Sequence edits to a nanobody directed at a ChrR-like cupin protein

The target is a ChrR-like cupin domain-containing protein. Its modelled binding site spans several β-strands and adjoining loops, with aromatic and aliphatic side chains lying beside charged ones.

Target sequence: MTTEHMRDEMVFFGLHVKDGRRWYSIDERDWRPMKIGGTVLPGFFWIPVADDENGAWSSYWMRLQPGARSLEHRHDSTELIVILDGVFTDDDGTDFLPGHTVSYPAGSRHSTSSKEGCTVLVVAHTGSTLVSQSQPTRA

Starting nanobody (VHH) sequence: DVQLQASGGGSVQAGGSLRLSCVASQNVFDGALLGWYRQVPGSQRERVALIFGTSEDYAGSVEGRFTISRDNAKNSIYLQMNNLKPEDSAVYYCRANSGLVYWGQGTQVTVSS

The predicted pose of the binder on its target:
């Protein structure tokens, strides 16, 4: 059945749609290198997941290869990170394991790493009143 | 610092066309989920068009009339808007999502009947 009033869906190998319900699964073909600014962040990959149609929040899978390390960066908004596999390590040495959920408030600064590699879900507030918007944090 | 500069807005009669451009100060568009959003004062911002790789997605209200495109060599994305209607009047914002999200400052589109 074709509906003239429904928008076309963005095509990802791991996205399944039925009657408006969107089901996201990780497909290895969907991974893309992650960037901060114009610079590729070595060992970091992402897949877009649910993205708010009003632009207020976004979500994505993020994968860190073994030994991946980010530079110190600032969160412009609250981020929620759910550890799905492997170990996600914060710059104070704390290891987060599958099933852990971490919330980083706006204004937080840190670097992150993963010795063995990990996969996480990130949900981030991207601003719902963007008439006066700020720039994303630099690495 | 990443800056996204949207331009190409203006006033046009219904049925007319406009082409919006968004230029990034750094190479943030290659490999990113890119889009155009619009907002009427007092309303929520709404997604108009997205592009990721070769995949494009459009709001139903603009399907067949608007086309998103990109030119990675110029660090630019575009929105071609044809057969414009008064309901398309809004501030249009470009957005790049590479894991981090960057917004442009917006460009005004006004369509008179």
């Amino acid at each position: 059945m074709t509906t003239e009033h429904m928008r076309d869906e963005m095509v990802f190998f791991g996205l399944h749609v039925k009657d408006g319900r969107r089901w996201y699964s990780i497909d290895e073909r969907d991974w893309r290198p992650m960037k901060i600014g114009g610079t590729v962040l070595p060992g970091f990959f992402w897949i877009p997941v649910a993205d708010d149609e009003n632009g207020a929040w976004s979500s994505y899978w993020m994968r860190l290869q073994p030994g991946a390390r980010s530079l110190e960066h600032r969160h412009d908004s609250t981020e929620l990170i759910v550890i799905l596999d492997g170990v996600f390590t914060d710059d104070d040495g704390t290891d987060f394991l599958p099933g852990h959920t971490v919330s980083y408030p706006a204004g937080s600064r840190h670097s992150t790493s993963s010795k063995e590699g990990c996969t996480v879900l990130v949900v981030a507030h991207t601003g719902s009143t963007l008439v006066s918007q700020s720039q994303p944090t630099r690495a | 610092d990443v800056q996204l500069q949207a331009s190409g807005g203006g006033s046009v009669q219904a049925g007319g066309s406009l082409r919006l451009s968004c230029v990034a100060s750094q190479n943030v568009f290659d490999g990113a989920l890119l889009g155009w959003y619009r907002q009427v004062p007092g309303s929520q911002r709404e997604r108009v068009a997205l592009i990721f790789g070769t995949s494009e997605d459009y709001a139903g209200s603009v399907e067949g009339r608007f086309t998103i495109s990109r030119d990675n060599a110029k660090n630019s994305i575009y929105l071609q808007m044809n057969n414009l209607k008064p309901e398309d009047s809004a501030v249009y914002y470009c957005r790049a999502n590479s894991g981090l999200v960057y917004w442009g400052q917006g460009t005004q589109v006004t369509v008179s009947s």

Residues are numbered sequentially along each chain, not by an antibody scheme. Structures and outcomes are computed rather than measured, with each edit's effect inferred from how the predicted interface is rated.

Initially, the binder's CDR1 meets target residues Lys35 to Gly38, and CDR2 lies against the target's N-terminal loop around Met10. CDR3 reaches target Ile36, Trp46 and Asp51. Each variant is built from and compared with the baseline, the best design so far.

1. With serine in place of Asn27 in CDR1 and isoleucine in place of Gly99 in CDR3, the variant scores below the baseline. Binder residue 27 moves its backbone hydrogen bond from target Lys35 to Gly38. Isoleucine packs against target Met34, Ile36, Trp46 and Tyr60, a patch that glycine only grazes, but the pose shifts and binder Phe52 and Ser55 leave target Met10. Neither edit can be blamed alone.

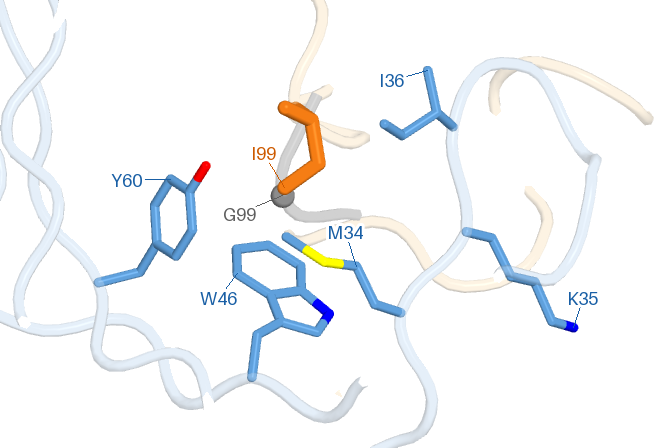
Isoleucine (orange) in place of Gly99 (gray), with target Met34, Ile36, Trp46 and Tyr60 in blue. In every panel, a dashed line is a polar contact in that particular model; the discussion ignores those that don't recur across predictions.

2. Glutamate in place of Gly99 lowers predicted affinity. It rests against target Met34 and Ile36, a nonpolar setting that probably suits a carboxylate poorly. The binder shifts, gaining salt bridges elsewhere but losing the hydrogen bond from its Asn27 backbone to target Lys35.

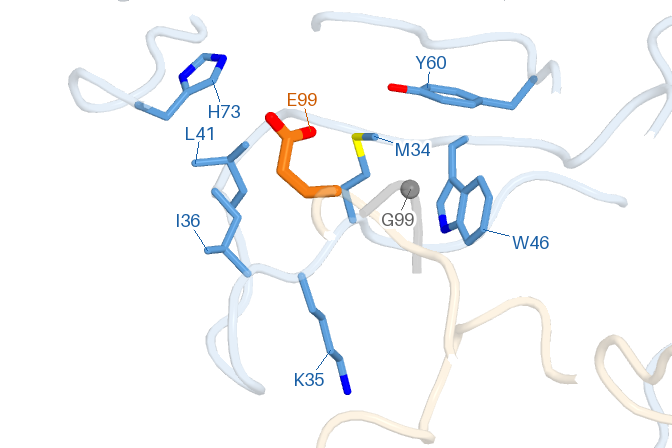
Glutamate in place of Gly99, with target Met34, Ile36, Trp46 and Tyr60.

3. Phenylalanine in place of Tyr58 in CDR2 scores about level with the baseline, and tyrosine stays. Tyrosine only brushes target Arg7 and Asp8, and phenylalanine makes no lasting contact, so the hydroxyl appears to contribute little.

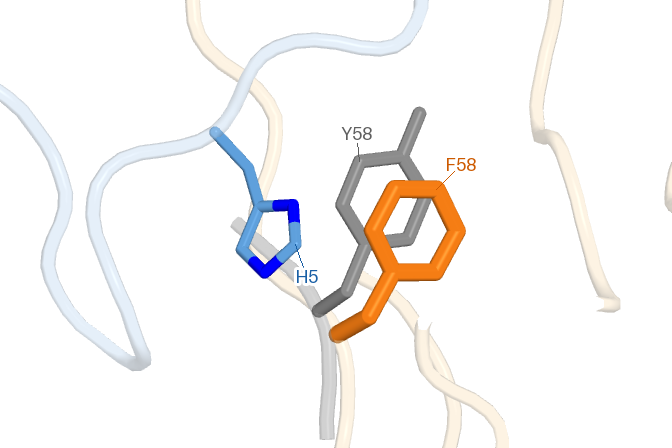
Phenylalanine in place of Tyr58, with target His5.

4. Alanine in place of Leu33 in CDR1 is predicted to destabilize the complex. Leucine lightly touches target Met10, Trp46, Pro48 and Asp51, whereas alanine holds no stable contact. The pose moves, and binder Ser55 and Asp57 lose their packing on target Met10. Leucine may fill space that helps seat the neighboring loops.

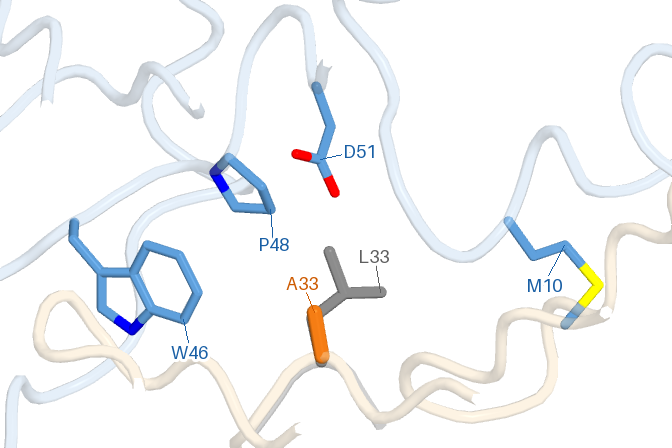
Alanine in place of Leu33, with target Met10, Trp46, Pro48 and Asp51.

5. Predicted affinity is lower with valine in place of Ser98 in CDR3. Serine hydrogen-bonds to the backbone of target Lys35, while valine has no hydroxyl and only skims target Met34, Lys35 and Trp46. The missing bond may explain why the binder shifts and CDR2 loses packing against target Met10.

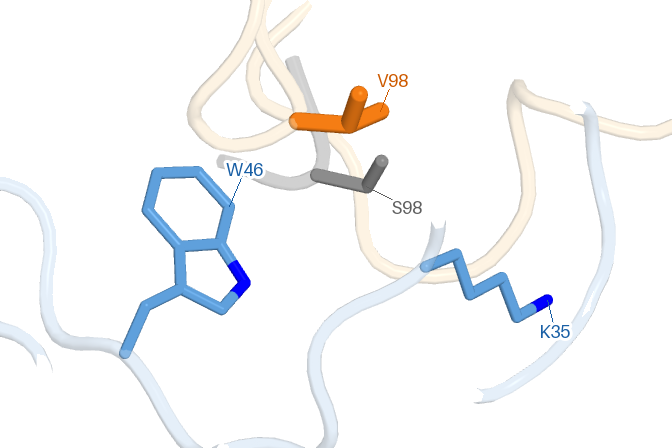
Valine in place of Ser98, with target Lys35 and Trp46.

6. Tyrosine in place of Asp57 in CDR2 leaves predicted affinity essentially unchanged and is not retained. Aspartate lies against target Asp8, Glu9 and Met10, and tyrosine makes only glancing contact with Asp8 and Met10. An acid packed beside other acids may offer little to lose.

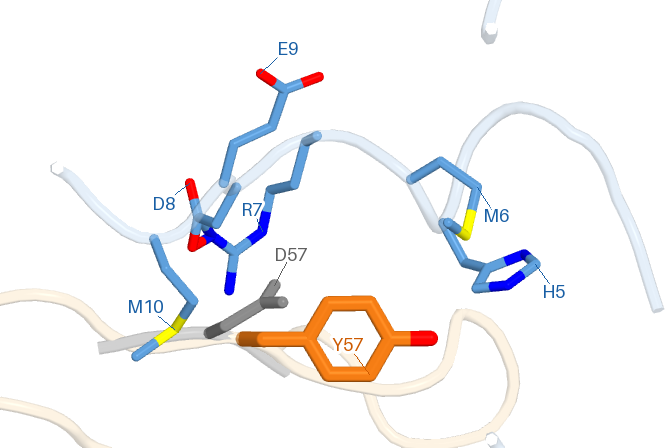
Tyrosine in place of Asp57, with target residues His5 through Met10.

7. Lysine in place of Asn97 in CDR3 scores above the baseline and is carried forward. Asparagine packs only against target Trp46. Lysine keeps that contact, packs against target Asp51 and Tyr60, forms a salt bridge with Asp51, and hydrogen-bonds to target Ser58 and the Ser59 backbone. Its long chain seems suited to passing the aromatic rings and delivering a positive charge to these polar groups.

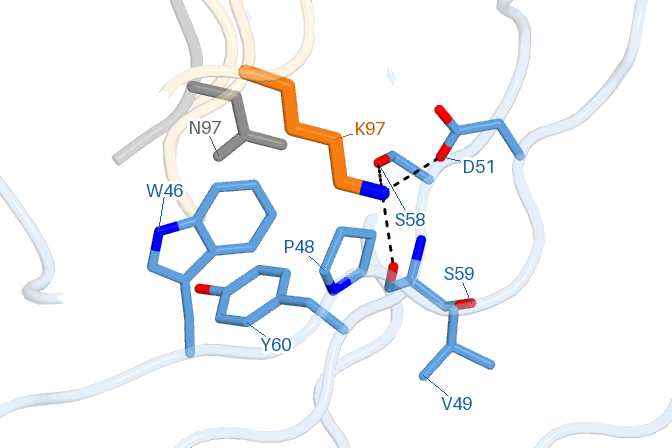
Lysine in place of Asn97, with target Trp46, Asp51, Ser58, Ser59 and Tyr60.

8. With glutamate in place of Val28 in CDR1, the variant roughly matches the baseline, and valine stays. Glutamate extends the packing from target Gly37 to Gly38, but binder Gln26 loses its hydrogen bond to the Gly38 backbone. The gain and loss may cancel.

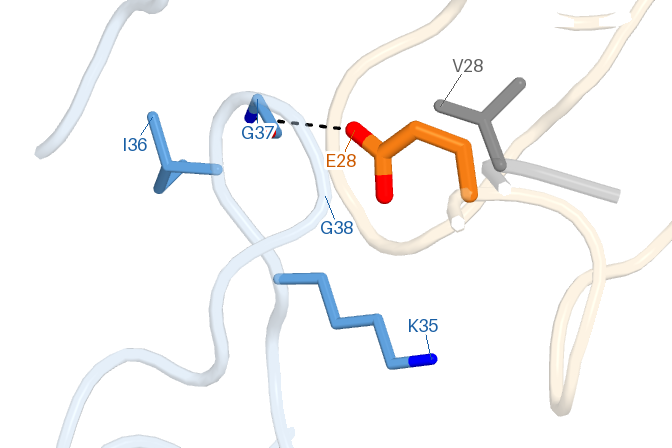
Glutamate in place of Val28, with target residues Lys35 through Gly38.

9. Glutamate in place of Asp57 is predicted to stabilize the complex and joins Lys97 in the baseline. By this stage aspartate already forms a salt bridge with target Arg22, and glutamate does the same. The contacts therefore do not explain the gain, although a longer side chain might reach the arginine more comfortably.

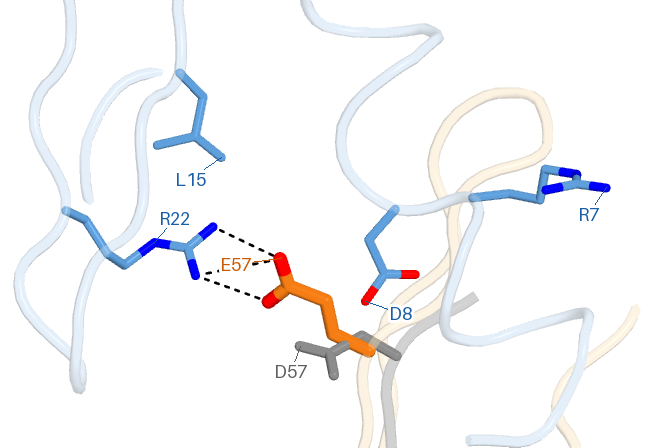
Glutamate in place of Asp57, with target Arg7, Asp8, Leu15 and Arg22.

10. Serine in place of Asn27, combined with tyrosine in place of Phe52 in CDR2, scores far below the baseline. Serine keeps the backbone hydrogen bond to target Lys35 and touches target Gly38, but binder Val2, Gln26 and Val28 lose contacts with that loop. Phenylalanine packs against target Phe12, Arg32 and Pro48, of which tyrosine retains only Phe12. The added hydroxyl may fit poorly, but neither edit is tested alone.

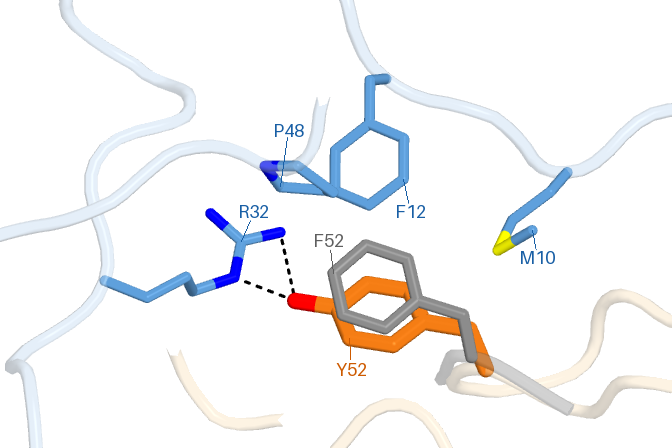
Tyrosine in place of Phe52, with target Met10, Phe12, Arg32 and Pro48.

11. Asparagine in place of Glu57 gives lower predicted affinity. The salt bridge with target Arg22 gives way to a hydrogen bond with the backbone of target Asp8. The shorter, neutral amide apparently cannot make up for the charge pair.

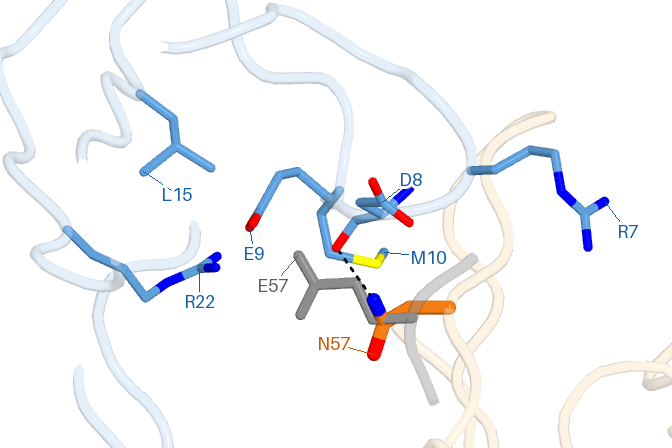
Asparagine in place of Glu57, with target Asp8, Met10 and Arg22.

12. Glutamine in place of Tyr58 has no appreciable effect on predicted affinity, so the baseline stands. Neither side chain holds a persistent target contact, which suggests that the ring is dispensable here.

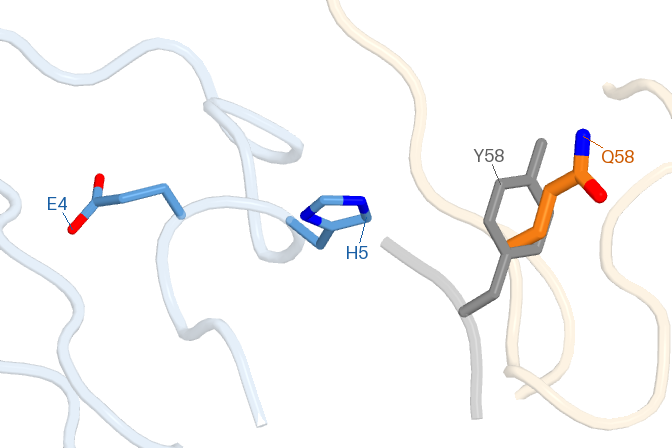
Glutamine in place of Tyr58, with target Glu4 and His5.

13. Arginine in place of Gly99 is predicted to destabilize the complex greatly. Glycine's light contacts give way to packing against target Met34 and His73, while binder Val2, Gln26 and Asn27 lose contacts along target Lys35 to Gly38. Variants with nonpolar, acidic and basic side chains here all lose ground, so bulk is a plausible common cause.

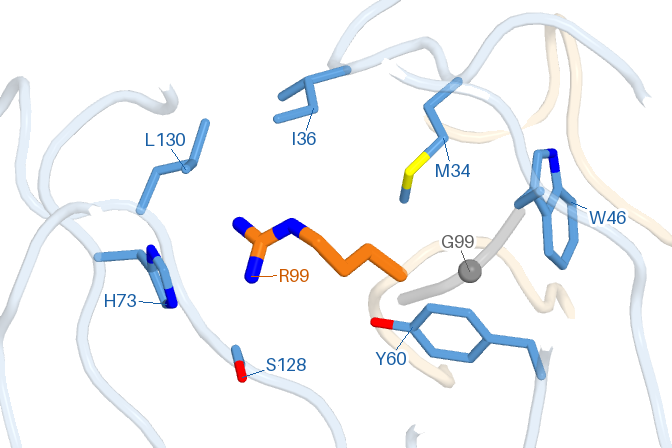
Arginine in place of Gly99, with target Met34, Trp46, Tyr60 and His73.

14. Predicted affinity is far lower with aspartate in place of Lys97. Of lysine's contacts, only packing against target Trp46 survives, and the salt bridge and hydrogen bonds disappear. A negative charge near target Asp51 probably adds repulsion, and a new salt bridge from binder Arg47 to that residue does not rescue the variant.

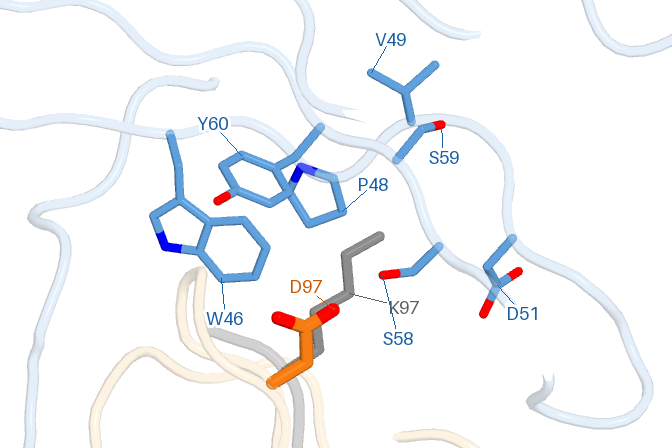
Aspartate in place of Lys97, with target Trp46, Asp51, Ser58, Ser59 and Tyr60.

15. Aspartate in place of Tyr58 scores below the baseline. Tyrosine has no stable target contact, and aspartate only grazes target Arg7, but the pose shifts and binder Glu57 loses its salt bridge with target Arg22. Since phenylalanine and glutamine are tolerated, the added charge is a likelier cause than the missing ring.

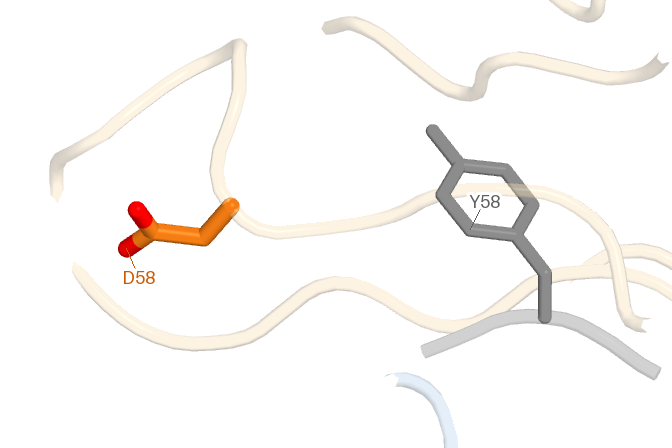
Aspartate in place of Tyr58, with the old binder overlaid on the new pose and no target residue near enough to draw.

16. Threonine in place of Ser98 and proline in place of Leu100, both in CDR3, together raise predicted affinity and are kept. In the baseline, serine now packs against target Trp46, whereas threonine hydrogen-bonds to the backbone of target Lys35. Proline keeps leucine's contact with target Ile36 and adds Met34. Threonine offers the hydroxyl that valine lacks, and proline may stiffen the loop, but their separate contributions are unknown.

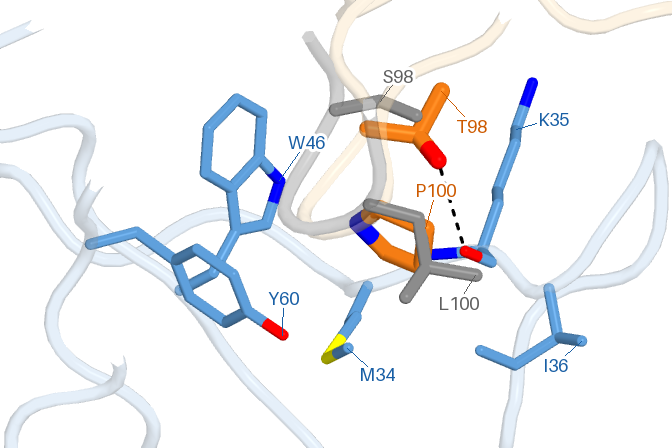
Threonine in place of Ser98 and proline in place of Leu100, with target Met34, Lys35, Ile36 and Trp46.

The best design overall carries Glu57, Lys97, Thr98 and Pro100. It scores far above the starting nanobody, and its interface is predicted with confidence.

Final sequence: DVQLQASGGGSVQAGGSLRLSCVASQNVFDGALLGWYRQVPGSQRERVALIFGTSEEYAGSVEGRFTISRDNAKNSIYLQMNNLKPEDSAVYYCRAKTGPVYWGQGTQVTVSS

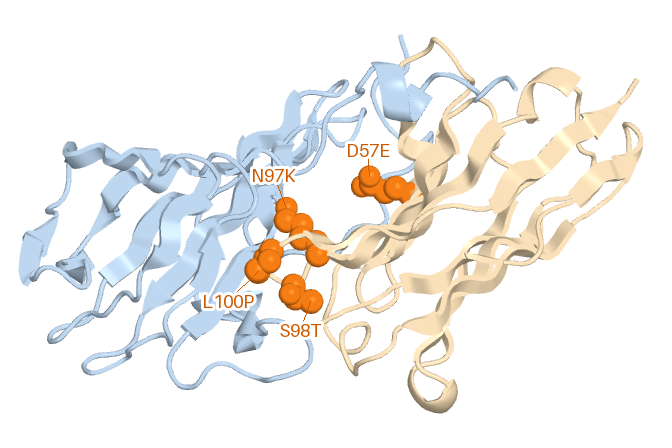
The whole final complex, with the target pale blue, the binder pale orange and the side chains that differ from the start as orange spheres.

Against this target, the predictions favor a long, positive side chain at binder position 97, where lysine lies along target Trp46 and Tyr60 and joins binder Arg95 in pairing with target Asp51. They also favor an acid at binder position 57, preferably glutamate, facing target Arg22. Along target Met34 to Ile36, the preferred CDR3 combines a hydroxyl at 98, glycine at 99 and a compact nonpolar residue at 100, although threonine and proline are supported only as a pair. Binder Leu33 and Phe52 supply nonpolar packing around target Pro48, while CDR1 holds target Lys35 to Gly38 largely through hydrogen bonds involving the backbone.

The predictions disfavor binders with an acid at 97 or 58, a bulky residue at 99, valine at 98, alanine at 33 or asparagine at 57, as well as serine at 27 combined with tyrosine at 52. Position 28 tolerates glutamate, and position 58 accepts the neutral replacements tried. New local packing appears to be of little value when it costs the contacts that CDR1 and CDR2 already make.